Scientist: The target is non-specific lipid transfer protein GPI-anchored 29 from Arabidopsis thaliana.

Target sequence: ASDCDTLVITLFPCLPFISIGGTADTPTASCCSSLKNILDTKPICLCEGLKKAPLGIKLNVTKSATLPVACKLNAPPVSACDSLPPASPPTANGQAPVWGSGWAPAPSPS

Starting minibinder: NPLVPGVSPEFAKHMARGLIREVRRLKRLGPPRFSPEDIRDARIAIQLLPLVAQVFRANGLDSTPLYRRAVRARRIAKRLLRRAQ

This is the structural model for those sequences.
Amino acid sequence: ASDCDTLVITLFPCLPFISIGGTADTPTASCCSSLKNILDTKPICLCEGLKKAPLGIKLNVTKSATLPVACKLNAPPVSACDSLPPASPPTANGQAPVWGSGWAPAPSPS
Amino acid sequence: NPLVPGVSPEFAKHMARGLIREVRRLKRLGPPRFSPEDIRDARIAIQLLPLVAQVFRANGLDSTPLYRRAVRARRIAKRLLRRAQ
Repeated sequence: ASDCDTLVITLFPCLPFISIGGTADTPTASCCSSLKNILDTKPICLCEGLKKAPLGIKLNVTKSATLPVACKLNAPPVSACDSLPPASPPTANGQAPVWGSGWAPAPSPS
Repeated sequence: NPLVPGVSPEFAKHMARGLIREVRRLKRLGPPRFSPEDIRDARIAIQLLPLVAQVFRANGLDSTPLYRRAVRARRIAKRLLRRAQ
């Protein structure tokens, strides 16, 4: 078991906001506190938890991507987790930031 | 901070049904066929089902058949994980 599984479980209160079939329009205080703790502790775990939700849980991509903003927290966009494999976005040398610096909506369906 | 109770009983019922279904899938599959993802799913189910059950208890739903199924599903998931390891 990894430390990420334990941290990701603390996002349980976020599921009414971010899950398909959830009915919450805003995240709860409990959700936002857990998100802050993950961001302060091991932020990569947010990507692991949201990128591949366990137990067949389906996440609303738009609400998941907006969760840090809805909690008024500064975090890379959740969509950046989908580009964790070596996206080398263009820079002057063809070198690219790894995380979120390109701020890339992902409008394309697969 | 009513944070875990801030999850509605209706959402907890939705979660319980989904979690029970996934534990049944793992049971049908059987531990010799578990992928690493199936093992992770069993571990997380063991941790998540008590949180769902807590929402049921906080809302007076702990005598319902769905609550009992959720409690049983956790026991099943624990047995499956032991057999997988």

All structures and binding effects here are computed predictions, not measurements.

What does L3H+M15A+V55I do to the starting binder?

Colleague: Predicted affinity decreases sharply. Beforehand, binder M15 in helix 1 rests against target F12 and L15, while binder L3 grazes target P13 and S30, and binder V55 grazes target F12. The mutant has no reliable placement. Alanine may leave a nonpolar patch uncovered, but the three effects can't be separated.

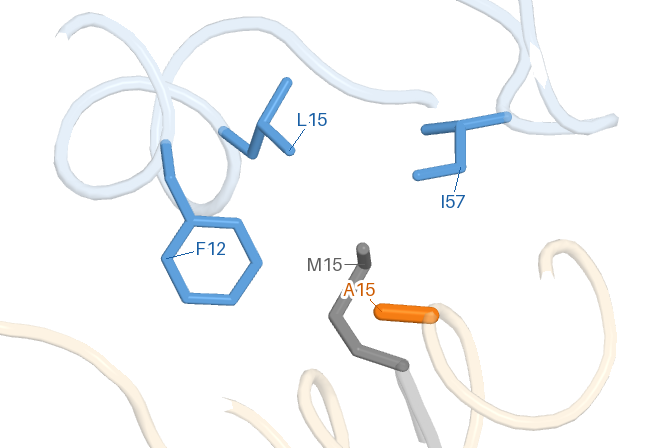
M15A is shown with the old side chain in gray, the new one in orange, and target F12, L15 and I57 in blue. Only one of the repeated predictions is pictured each time, with dashes for its possible hydrogen bonds; the text goes by what most predictions agree on, which may be fewer bonds.

Scientist: What about E22L alone?

Colleague: Computed binding goes down, so the starting design remains the incumbent. Binder E22 in helix 1 lies against target L55. Leucine might seem a natural partner for another leucine, but the bound arrangement becomes uncertain, and the contacts don't explain why.

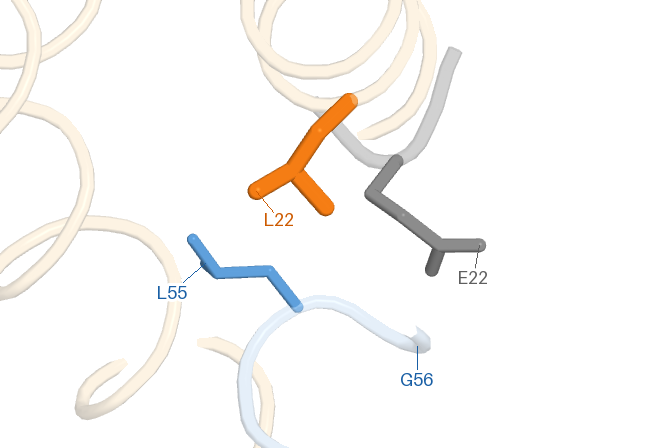
E22L appears with target L55 and G56.

Scientist: And F11W?

Colleague: It is far inferior by the score. Binder F11 in helix 1 sits against target L15, P16 and G22, and with tryptophan no dependable complex emerges. The larger double ring probably fits this site poorly.

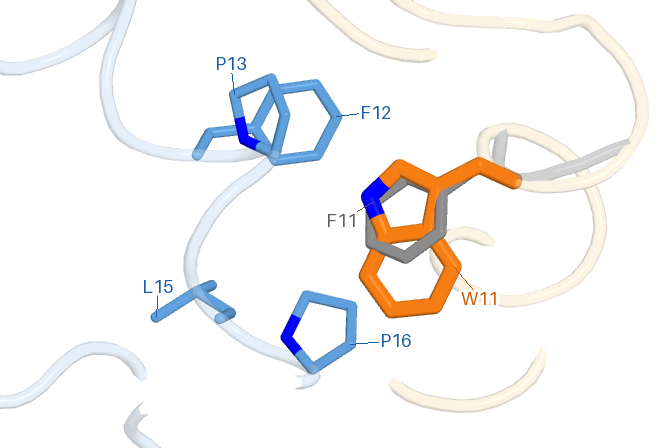
F11W is shown with target F12, P13, L15 and P16, with the old binder overlaid on the new pose.

Scientist: How does P5R+G18H+I44V fare?

Colleague: Predicted affinity increases greatly, making this the incumbent. In helix 1, binder H18 forms a hydrogen bond to the backbone of target L55, where glycine has no lasting contact. In helix 2, the smaller V44 keeps isoleucine's contacts with target D5, I9, P54 and L55. Binder R5 only brushes target S30, but its loop engages elsewhere: the backbone of binder P2 hydrogen-bonds to that serine, and binder L3 meets target T10 and P13. Binder M15 meanwhile loosens from target F12 and L15. The histidine and the loop plausibly both help, though no mutation is isolated.

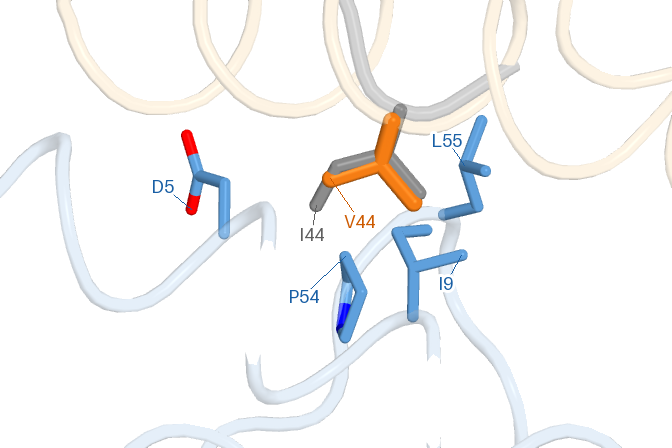
I44V is drawn with target D5, I9, P54 and L55.

Scientist: From there, what happens with F11Y+H18F+E22M+Q47F?

Colleague: Computed binding goes down steeply, and the binder's position becomes unreliable. Phenylalanine can't reproduce histidine's side-chain hydrogen bond to target L55, and tyrosine adds a hydroxyl to a ring that lies against nonpolar target L15 and P16. Either could hurt, as could disturbing binder E22 on target L55 or binder Q47 on target I9.

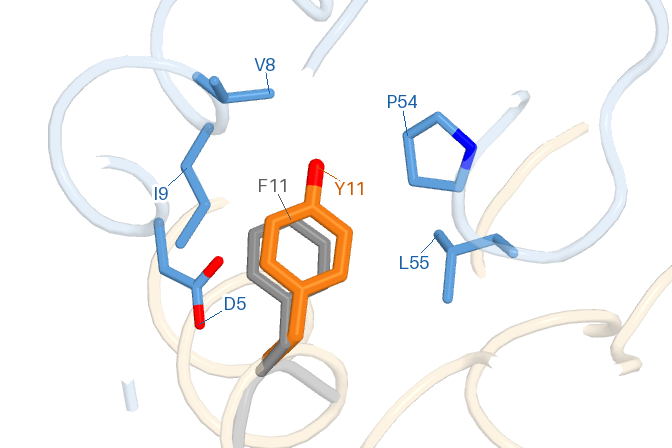
F11Y appears with target D5, V8, I9, P54 and L55, with the old binder overlaid on the new pose.

Scientist: What does M15F do?

Colleague: It is slightly superior by the score and is carried forward. In the incumbent, methionine only skims target F12, L15 and I57, whereas phenylalanine sits snugly against them. Its broad, rigid ring likely fills this hydrophobic patch better. Binder V7 also gains contact with target P13, and binder V55 with target F12.

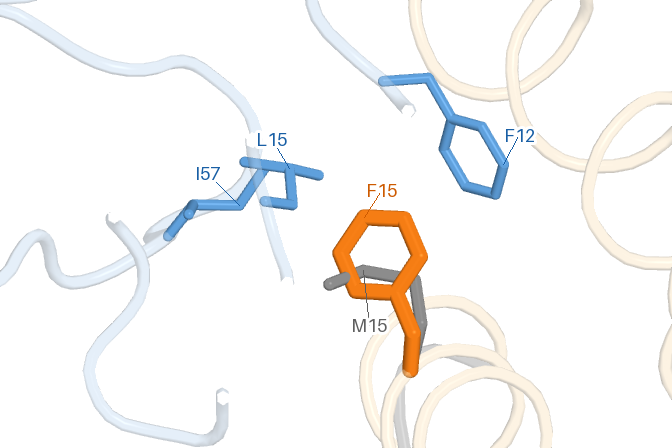
M15F is shown with target F12, L15 and I57.

Scientist: And V7F+D41F+L51M+V55F?

Colleague: Predicted affinity decreases greatly, with no trustworthy complex. Binder V7, L51 and V55 all touch target F12 in the incumbent, so extra rings may crowd it. Binder D41 in helix 2 hydrogen-bonds to the backbone of target L55, which a phenylalanine side chain cannot do. Either problem could contribute.

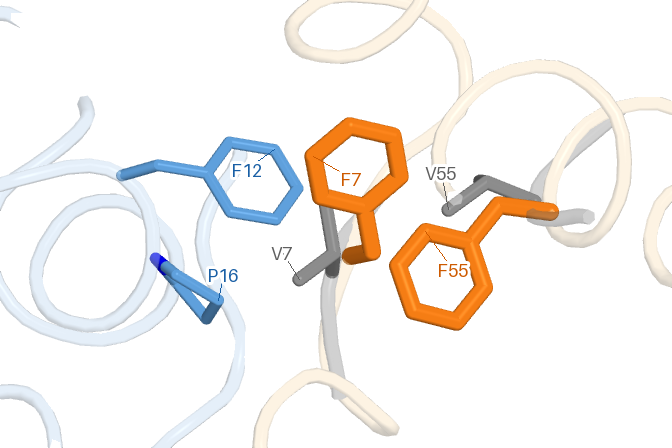
V7F and V55F are drawn with target F12 and P16, with the old binder superimposed on the new pose.

Scientist: What comes of K13Q+H14Q+V55I?

Colleague: Computed binding is essentially unchanged, and the incumbent stays. Binder position 13 has no lasting target contact either way. Binder Q14 keeps histidine's contact with target G21 and adds a hydrogen bond to its backbone, while binder E37 gains a salt bridge to target K52, all without net benefit. Binder I55 meets target F12 as valine does, which hints that V55I is not the main problem in L3H+M15A+V55I.

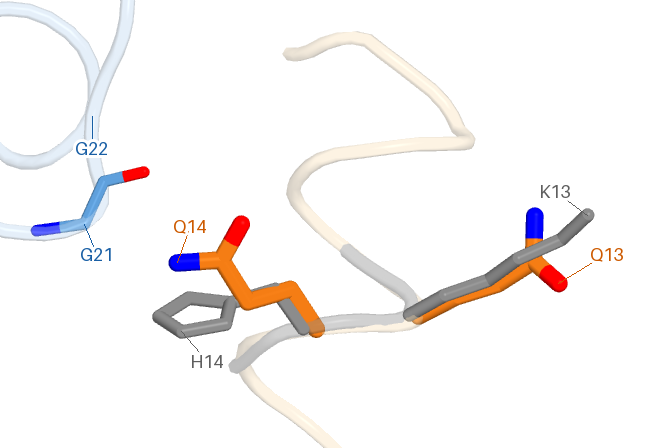
H14Q and K13Q appear with target G21 and G22.

Scientist: How about V7F+H18M+D41W?

Colleague: That design is far inferior by the score and can't be placed with confidence. It replaces both binder residues that hydrogen-bond to the backbone of target L55, and enlarges the valine beside target F12 and P13. Lost polar pairing and crowding are both plausible causes.

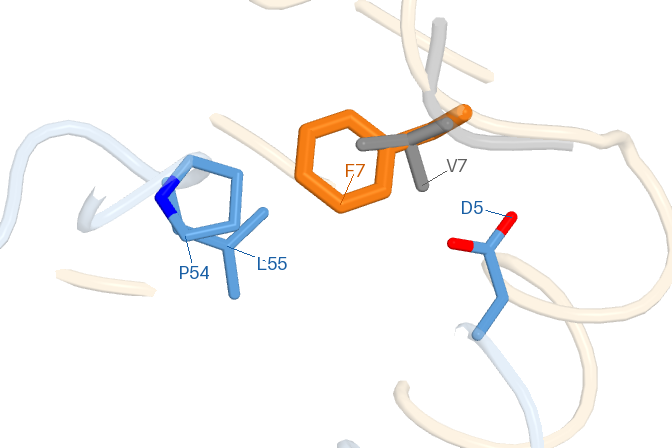
V7F is shown with target D5, P54 and L55, with the old binder overlaid on the new pose.

Scientist: What does E37D change?

Colleague: Predicted affinity holds about level, so the mutation isn't kept. In helix 2, binder E37 hardly reaches target K52, while the shorter aspartate forms a salt bridge with it. Binder V7 loses contact with target P13. These changes may cancel, or competition from water may leave the charge pair worth little.

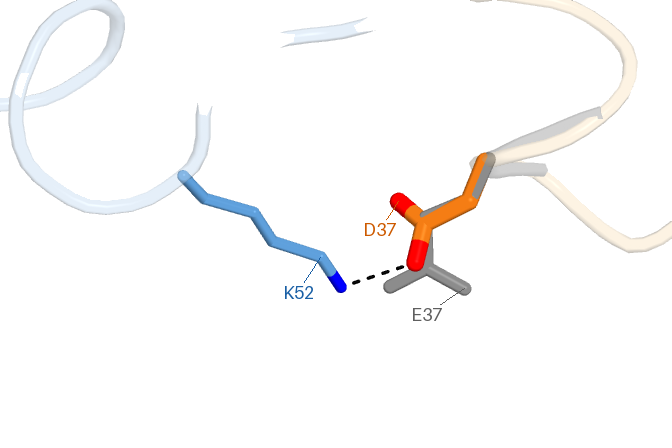
E37D is drawn with target K52.

Scientist: And P2N+L3A+F15M+H18K?

Colleague: Computed binding goes down a long way. Binder N2 retains the hydrogen bond to target S30, which uses the binder's backbone. However, alanine gives up leucine's close fit on target T10 and P13, methionine loses target F12, and lysine merely grazes target G56 instead of bonding to target L55. The salt bridge from binder R43 to target D5 also disappears. New contacts, including binder V4 on target F12, apparently don't compensate.

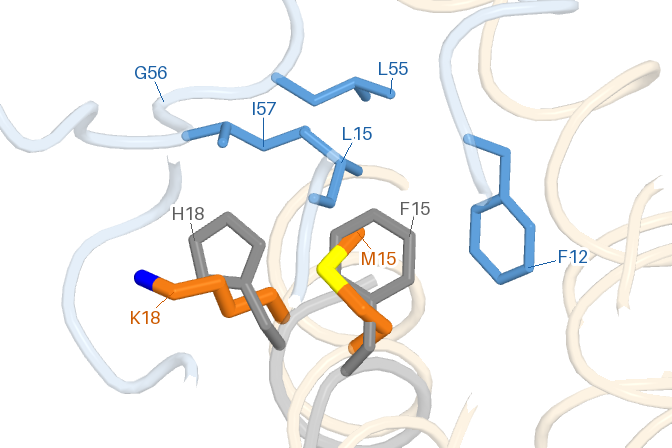
F15M and H18K appear with target F12, L15, L55, G56 and I57.

Scientist: What happens with E22Q+Q47G+Q54E+P65R?

Colleague: Predicted affinity increases, and this becomes the incumbent. Binder Q22 lies against target L55 as glutamate does, and a neutral amide may be easier to hold beside leucine. Glycine gives up most of binder Q47's contact with target I9, while binder positions 54 and 65 make no persistent target contact before or after. Binder R43 settles against target D5, but binder R40 loses its salt bridge there, and binder V44 leaves target I9. The contacts don't clearly explain the gain.

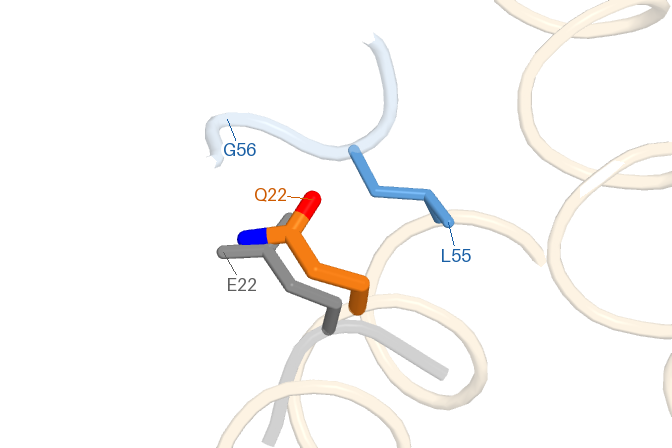
E22Q is shown with target L55 and G56.

Scientist: How does H18N+Q22E+G47Q+E54Q compare?

Colleague: It is inferior by the score. Three mutations are reversions, and earlier contacts return, including binder Q47 and V44 on target I9. Binder N18, however, loses histidine's hydrogen bond to target L55. Asparagine may be too short or badly oriented, but the reversions could also account for the decline.

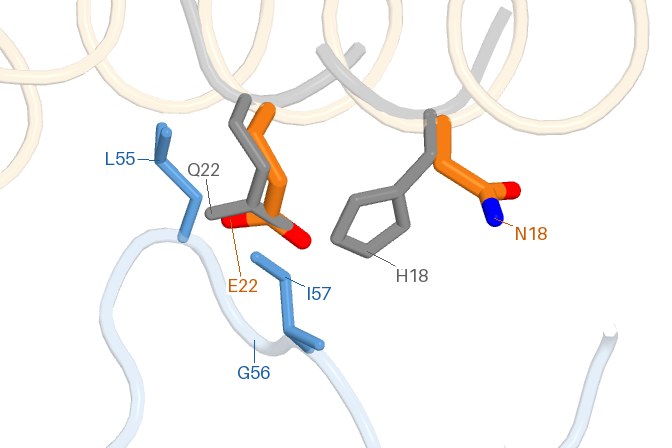
Q22E and H18N are drawn with target L55, G56 and I57.

Scientist: What about D41I by itself?

Colleague: Computed binding goes down sharply. Isoleucine still touches target L55 but loses aspartate's hydrogen bond to its backbone. Nearby, binder R40 loses its bond to the backbone of target K52, and binder R43 its salt bridge to target D5. Binder F15 and L19 gain contact with target L55, so added nonpolar packing seems a poor substitute for this polar network.

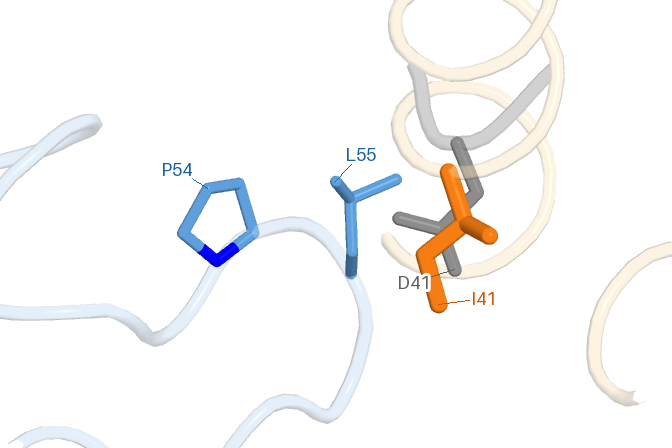
D41I appears with target P54 and L55.

Scientist: And L3W+V7L+H18S?

Colleague: Predicted affinity decreases steeply, leaving no dependable pose. In the incumbent's loop, L3 fits against target T10 and P13, and V7 against target F12 and P16. Larger side chains may dislodge that loop, and serine may not reach the backbone of target L55 as histidine does.

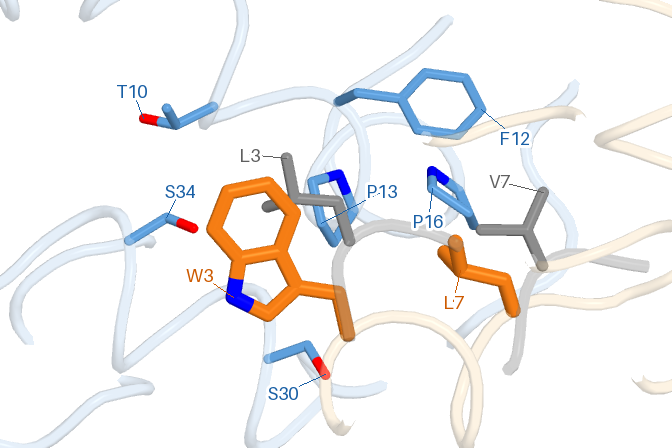
L3W and V7L are shown with target T10, F12, P13, P16, S30 and S34.

Scientist: What does F11K+D41L+V44N+A45Y do?

Colleague: It is far inferior by the score, and its placement is uncertain. Lysine puts a charge where binder F11 meets target L15 and P16, and leucine removes the hydrogen-bonding group of binder D41. Asparagine makes the valine site beside target P54 and L55 polar, while tyrosine adds bulk where binder A45 touches target L55. Any of these could be responsible.

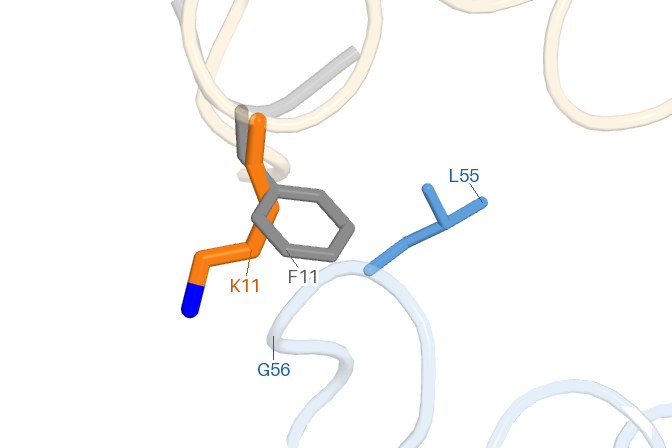
F11K is drawn with target L55 and G56, with the old binder superimposed on the new pose.

Scientist: Which design comes out best overall?

Colleague: The one that accumulates P5R+G18H+I44V, M15F and E22Q+Q47G+Q54E+P65R. It is far superior to the start by the score, and its interface is predicted with confidence.

Final sequence: NPLVRGVSPEFAKHFARHLIRQVRRLKRLGPPRFSPEDIRDARVAIGLLPLVAEVFRANGLDSTRLYRRAVRARRIAKRLLRRAQ

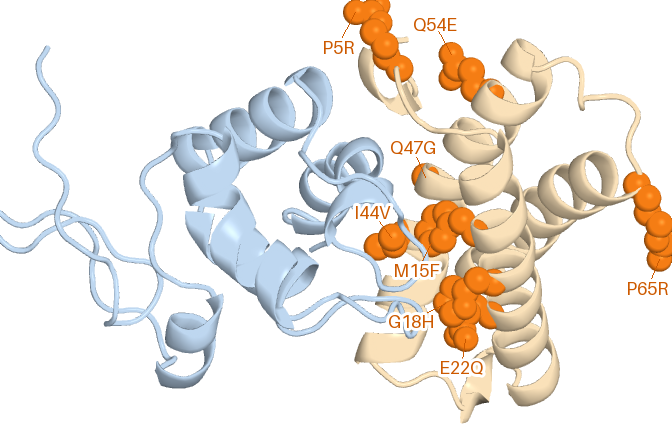
The whole final complex shows the target in pale blue and the binder in pale orange, with side chains that differ from the start as orange spheres.

Scientist: So what does this target want from a binder?

Colleague: The predictions favor close nonpolar cover over target I9, F12, P13, L15 and P16. The binder supplies phenylalanines at 11 and 15, aliphatic L3 and V7 in its loop, and L48, L51, V52 and V55 around target F12.

At the target loop around L55, they favor hydrogen bonds to the backbone alongside compact packing. Binder D41 and H18 supply those bonds, with V44, A45 and Q22 resting against the leucine. Binder R40 pairs with target E48 and the backbone of target K52, and binder R43 with target D5. The case for binder D41 rests on a single mutation, whereas H18 and Q22 enter only in combinations.

On the binder, the predictions argue against tryptophan at 11, leucine at 22 and hydrophobic replacements at 41. More tentatively, they disfavor replacing H18 or enlarging V7. An extra salt bridge to target K52 brings no clear computed gain, so they favor first preserving the snug nonpolar fit and the hydrogen bonds to the backbone of target L55.